Mutating a minibinder against a TIGR03086 family metal-binding protein

The binder covers a surface of helices and neighbouring loops on its target, a TIGR03086 family metal-binding protein from Pseudonocardia. Nonpolar side chains such as methionine, leucine and proline lie there among polar and charged ones. The binder, 69 residues long, meets this surface mainly with its third and fourth helices and its tail.

Target sequence: MFERRLVAVSGPQWGWPTPCEGWTVADLVGHVVTGNQMAIELLDGLRSPVPGAAAVDTASMRQLEAWFVETCRVQDEVFTATSSEASVAHPAGRITAREFAIYRSADIVVHAWDLARAIGAADTIGSELVEQVLAPYVEWVQTLDAADVFASALPNVSGESRQDELLRQLGRDSAP

Starting binder: MEEEEFEKEIEKIIKEDDVSNVKEVFRKMGSEMFILETVMKARKRYEDTEKEEIVYRIFYIFWKEIFLK

Co-folded model of the target and the binder:
Amino acid sequence: MFERRLVAVSGPQWGWPTPCEGWTVADLVGHVVTGNQMAIELLDGLRSPVPGAAAVDTASMRQLEAWFVETCRVQDEVFTATSSEASVAHPAGRITAREFAIYRSADIVVHAWDLARAIGAADTIGSELVEQVLAPYVEWVQTLDAADVFASALPNVSGESRQDELLRQLGRDSAP
Amino acid sequence: MEEEEFEKEIEKIIKEDDVSNVKEVFRKMGSEMFILETVMKARKRYEDTEKEEIVYRIFYIFWKEIFLK
């Protein structure tokens, strides 16, 4: 999902703003790479697919794309190699690897929406991902008193889709 | 903030067991990936020591206040 939108980004668009205040498209991609690296290290601290922070901070657009692909591949490998019931020392508390896979996937899905909005691409999330990934993530975030973590949840709008309802609870305004 | 200075500030926070300024230190550093590297190195260094808990709190503050959007 994120990758399909990423390959559509043109050179000038890398500097465009995103729904994440203060972040350009390049910043958003670097952030997702950092999140992939965090997940890899939490699951398997012996792997480091990105050369390091200095490289990411000075990376070209092509390098950021390459590291997104590589960190996604390694992240998928370490999740596959980890028992779904394994305990993960997530910064917000211990959770199972099954739960972490859902929450990590949801964060990437939300940022795929942010990217789509930034470049004017299709921002539809498949209904299966909405119900199986995004919905449980929003529920989990609410248990963490997440009003302090995300922008304030936005009120429901009559007739809005399930996707838009959940995104508004994460402070995303889906209006054009 | 320069990388060496940031690393020294993090070690000072760990030594003094005082997270009150850590959010500002993170904001001055700016680089999410470098902060992550520094925190994850600290987690490994202080695992099973009396400082493990403060390092975990530092990691939580990074995730909650800086990383999560």

All structures and outcomes here come from computation, not from experiment. Each trial mutates the template, meaning the best binder so far, which at first is the starting sequence.

Trial 1. What is the net effect on binding when the template receives E32S and R43A? Prediction: a large net loss. In the binder's third helix, Glu32 hydrogen-bonds to and rests against target His31, whereas serine only grazes target Thr34. Alanine at 43 gives up arginine's faint contact with target Leu42 and Ala89. The lost His31 bond is a plausible cause, but this trial cannot separate the two mutations.

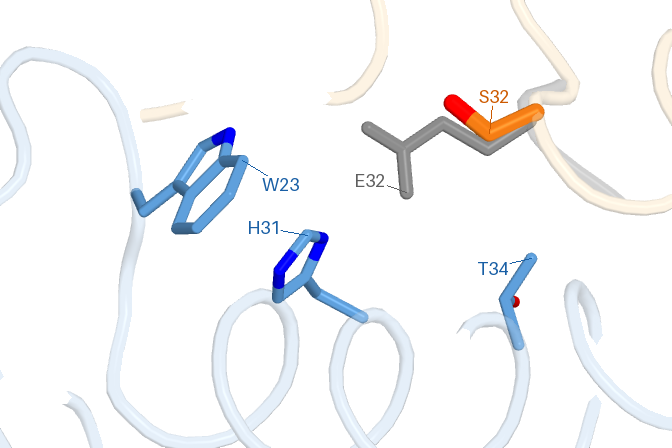
E32S, with the old side chain in gray, the new one in orange, and target Trp23, His31 and Thr34 in blue. These views use one predicted model apiece and draw its polar contacts as dashes; the description keeps to bonds found in a majority of the models.

Trial 2. If F62A were the only difference from the template, would binding remain the same? Prediction: no, it would decrease. Phe62, in the binder's fourth helix, only brushes target Met38, and alanine makes no lasting contact. Binder Phe67 also loses its packing against target His31, Thr34 and Gly35, so the ring at 62 may help hold its neighbours in place.

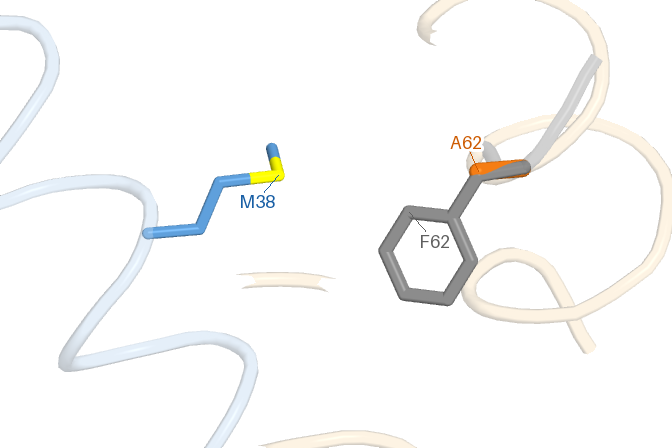
F62A beside target Met38.

Trial 3. Is the F67M variant expected to improve on the template? Prediction: yes, an improvement. Near the end of the binder's fourth helix, Phe67 lies against target His31, Thr34, Gly35 and Met38. Methionine keeps only the His31 and Thr34 contacts, but its backbone now hydrogen-bonds to His31. A flexible side chain may let this helix end settle more comfortably than a rigid ring does. F67M joins the template.

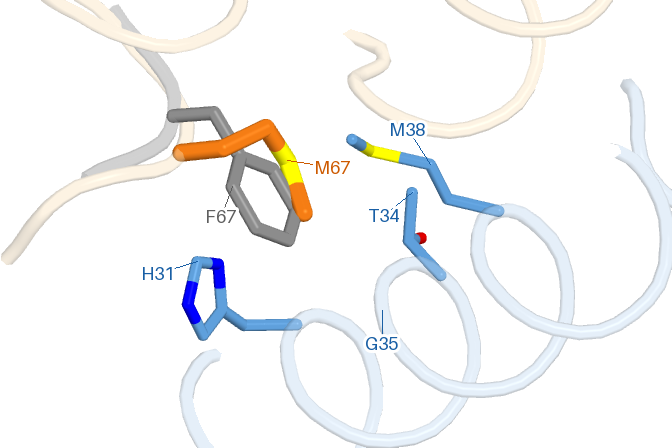
F67M with target His31, Thr34, Gly35 and Met38.

Trial 4. What happens to binding overall with M33T and M67L together? Prediction: a large net loss. Met33, in the binder's third helix, reaches target Val33, Thr34, Gln37, Ala53 and Val56. The shorter threonine hydrogen-bonds to Thr34 but loses Val33 and Gln37. Binder Leu67 retains the backbone bond to target His31 while losing contact with Thr34. Thinner packing at either position could be responsible.

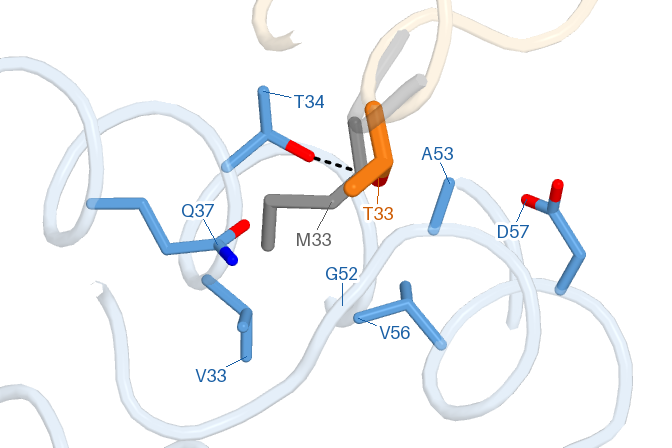
M33T among target Val33, Thr34, Gln37, Ala53 and Val56.

Trial 5. Would binding hold steady if I66V were the sole change? Prediction: yes, it would stay about the same. At this fourth-helix position of the binder, isoleucine and valine both merely skim target His31, so trimming a carbon probably removes little of use. The template keeps Ile66.

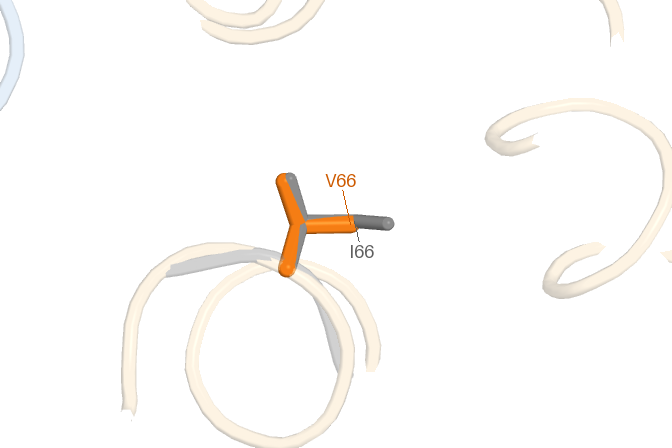
I66V, with no target residue near enough to be drawn.

Trial 6. Does M33R make for a better binder than the template? Prediction: no, a step backward. Arginine preserves methionine's contacts with target Thr34, Gln37, Ala53 and Val56 and adds a hydrogen bond to the backbone of target Pro51. Like threonine, however, it loses target Val33. This largely nonpolar patch may also be a poor home for a charge.

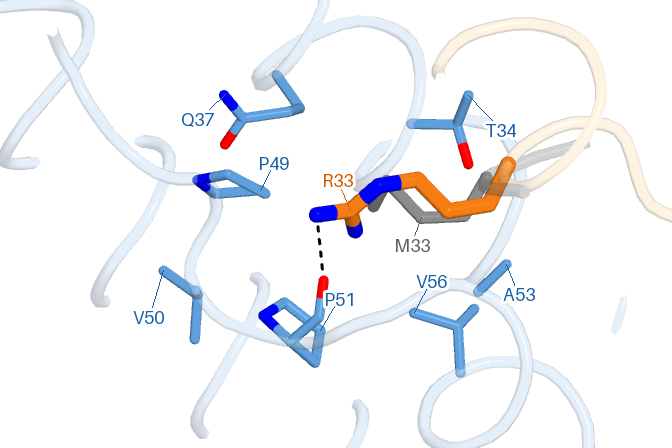
M33R with target Thr34, Gln37, Pro51, Ala53 and Val56.

Trial 7. What is the net effect of E32R on binding? Prediction: a large net loss. Arginine still lies against target His31 and Thr34, but it trades glutamate's hydrogen bond to His31 for one to the backbone of target Asp27. A glutamate side chain can accept a hydrogen bond from histidine, while arginine's is a donor of opposite charge, which may explain the poor exchange.

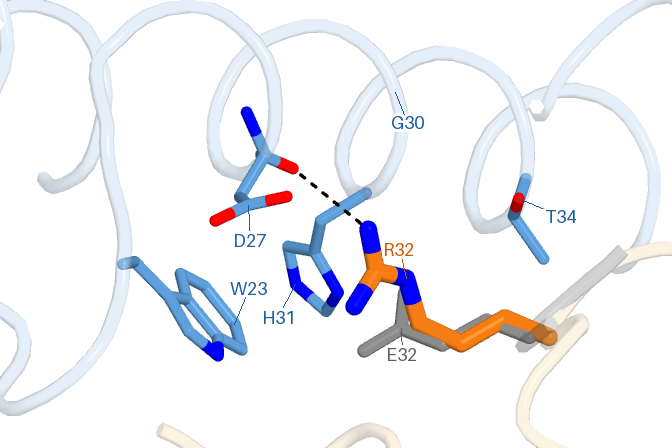
E32R near target Asp27, His31 and Thr34.

Trial 8. With M40A as the only difference, would binding remain the same? Prediction: yes, roughly the same. Met40, in the binder's third helix, leans on target Glu41, which alanine hardly reaches. Packing a nonpolar side chain against this charged residue seems to contribute little. The template keeps Met40.

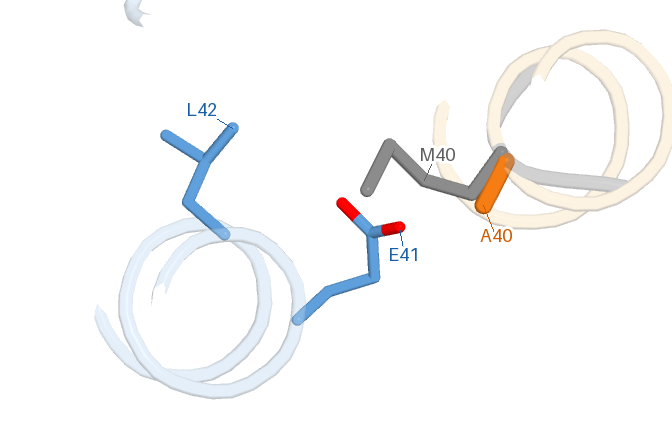
M40A beside target Glu41 and Leu42.

Trial 9. Is E32G an improvement on the template? Prediction: no, a step backward. Glycine loses glutamate's hydrogen bond and packing with target His31, keeping only a trace of contact with Thr34. It also tends to loosen helices. Every replacement tried at binder position 32 loses the His31 bond, which suggests that this bond matters.

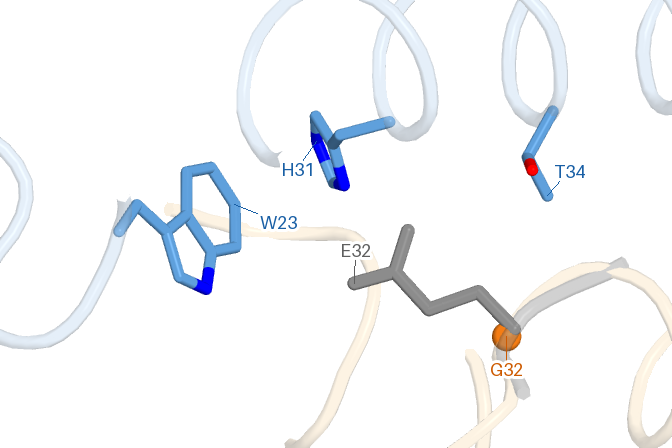
E32G with target Trp23, His31 and Thr34.

Trial 10. What is the combined effect of M40A and F59L on binding? Prediction: a net loss. Phe59, in the binder's fourth helix, sits against target Met38, Leu42 and Pro91, and the smaller leucine no longer reaches Leu42. Binder Tyr56 also loses its hydrogen bond to the backbone of target His90. Binder Ala40 still touches target Glu41 here, and since M40A alone makes little difference, F59L is the likelier cause.

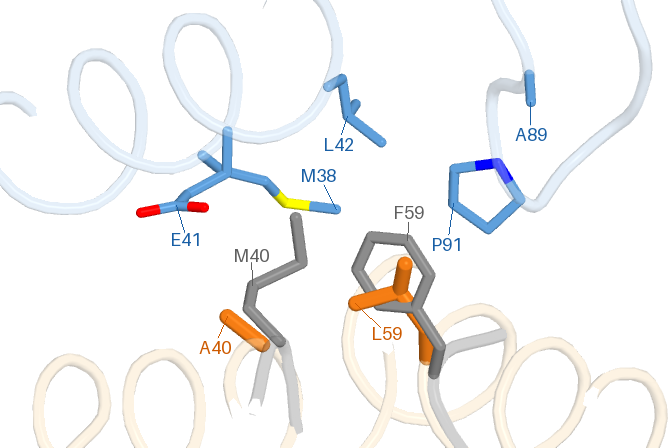
F59L and M40A with target Met38, Glu41, Leu42 and Pro91.

Trial 11. If Y60K and W63Y were the only differences, would binding stay as it is? Prediction: no, it would increase. Both lie in the binder's fourth helix. Lys60 keeps tyrosine's contact with target Pro91 but not with Ala92. Tyr63 covers target Met38, His90, Pro91, Ala92 and Trp140, as tryptophan does, but misses Leu144. Farther off, binder Met33 exchanges target Val56 for Val50. These contacts do not readily explain the gain, and neither mutation can be credited alone. Both join F67M in the template.

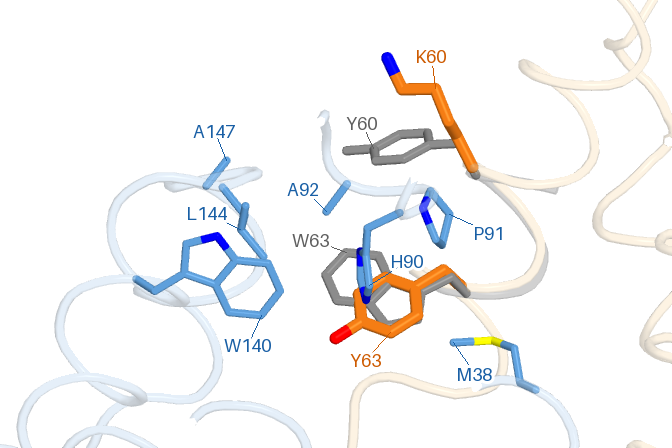
W63Y and Y60K with target Met38, His90, Pro91, Ala92, Trp140 and Leu144.

Trial 12. Does the K41E variant improve on the template? Prediction: no, the two are roughly equal. Neither lysine nor glutamate at this third-helix position of the binder stays in touch with the target, which probably explains why reversing the charge matters so little. The template keeps Lys41.

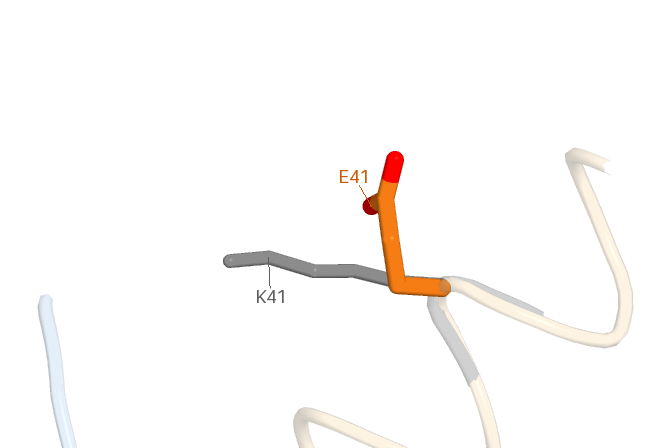
K41E, with no target residue close enough to appear.

Trial 13. What is the net effect on binding when the template receives K69M? Prediction: a net loss. Lys69, at the tip of the binder's tail, rests on target Trp23, and its backbone hydrogen-bonds to target Arg172. Methionine keeps both interactions and also touches target Cys20, so the contacts do not account for the loss. The missing positive charge is one possible reason.

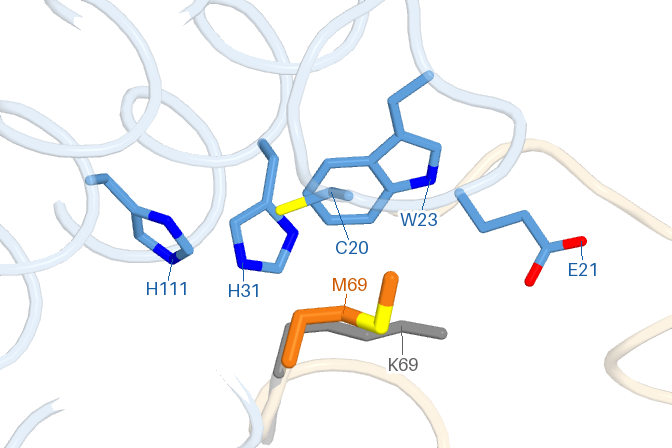
K69M near target Cys20, Glu21 and Trp23.

Trial 14. Would binding be unchanged by F59Y alone? Prediction: no, it would decrease. Tyrosine meets target Met38, Leu42 and Pro91 just as phenylalanine does, so no lost contact explains the result. Its hydroxyl may be costly to place in a nonpolar patch without a hydrogen-bond partner.

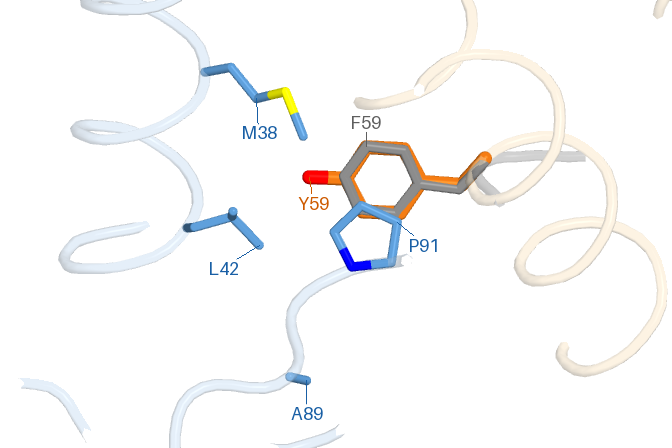
F59Y with target Met38, Leu42, Ala89 and Pro91.

Trial 15. Is K69R expected to be an improvement on the template? Prediction: no, it is about equal. Arginine stays against target Trp23, loses the backbone bond to target Arg172 and gains a hydrogen bond to the backbone of target Glu21. Taken with the methionine result, this suggests a preference for positive charge at the binder's tip. The template keeps Lys69.

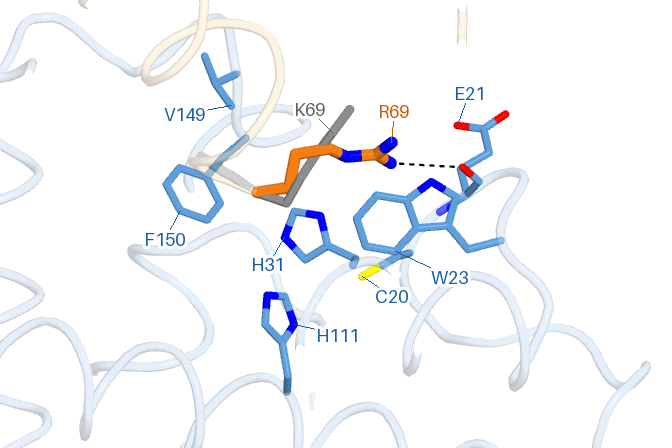
K69R near target Cys20, Glu21, Trp23 and Phe150.

The best design overall is the template from trial 11, carrying Y60K, W63Y and F67M. It is predicted to bind far better than the starting binder, and its interface is modelled with confidence.

Final binder: MEEEEFEKEIEKIIKEDDVSNVKEVFRKMGSEMFILETVMKARKRYEDTEKEEIVYRIFKIFYKEIMLK

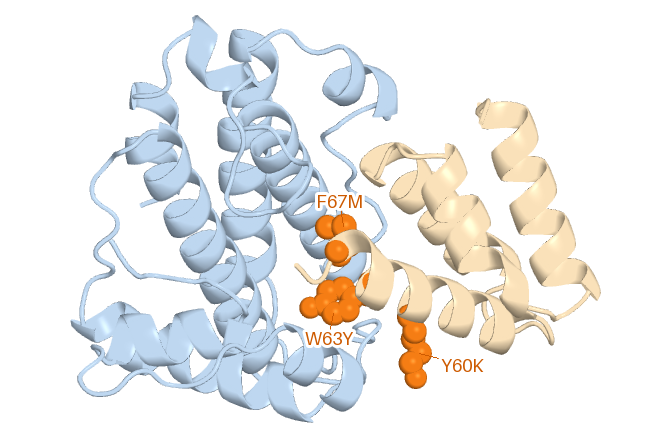
The whole final complex, with the target in pale blue, the binder in pale orange, and the side chains changed by Y60K, W63Y and F67M as orange spheres.

What does this target want from a binder? On the binder's third helix, the predictions favor glutamate at 32, hydrogen-bonded to target His31, and a long, uncharged methionine at 33, spanning target Val33, Thr34, Gln37 and Ala53. On the fourth helix they favor a nonpolar phenylalanine ring at 59 against target Met38, Leu42 and Pro91, the pairing of Lys60 and Tyr63 around target Pro91, and a flexible methionine at 67 beside target His31. The binder's tail does best with lysine or arginine at 69, next to target Trp23.

Binder positions 40, 41 and 66 tolerate the mutations tried. The predictions argue against removing or reversing the charge at 32, putting arginine at 33, adding a hydroxyl at 59 or, probably, shrinking that side chain, and replacing the charge at 69 with methionine. They also argue against cutting Phe62 back to alanine, even though its ring scarcely meets the target.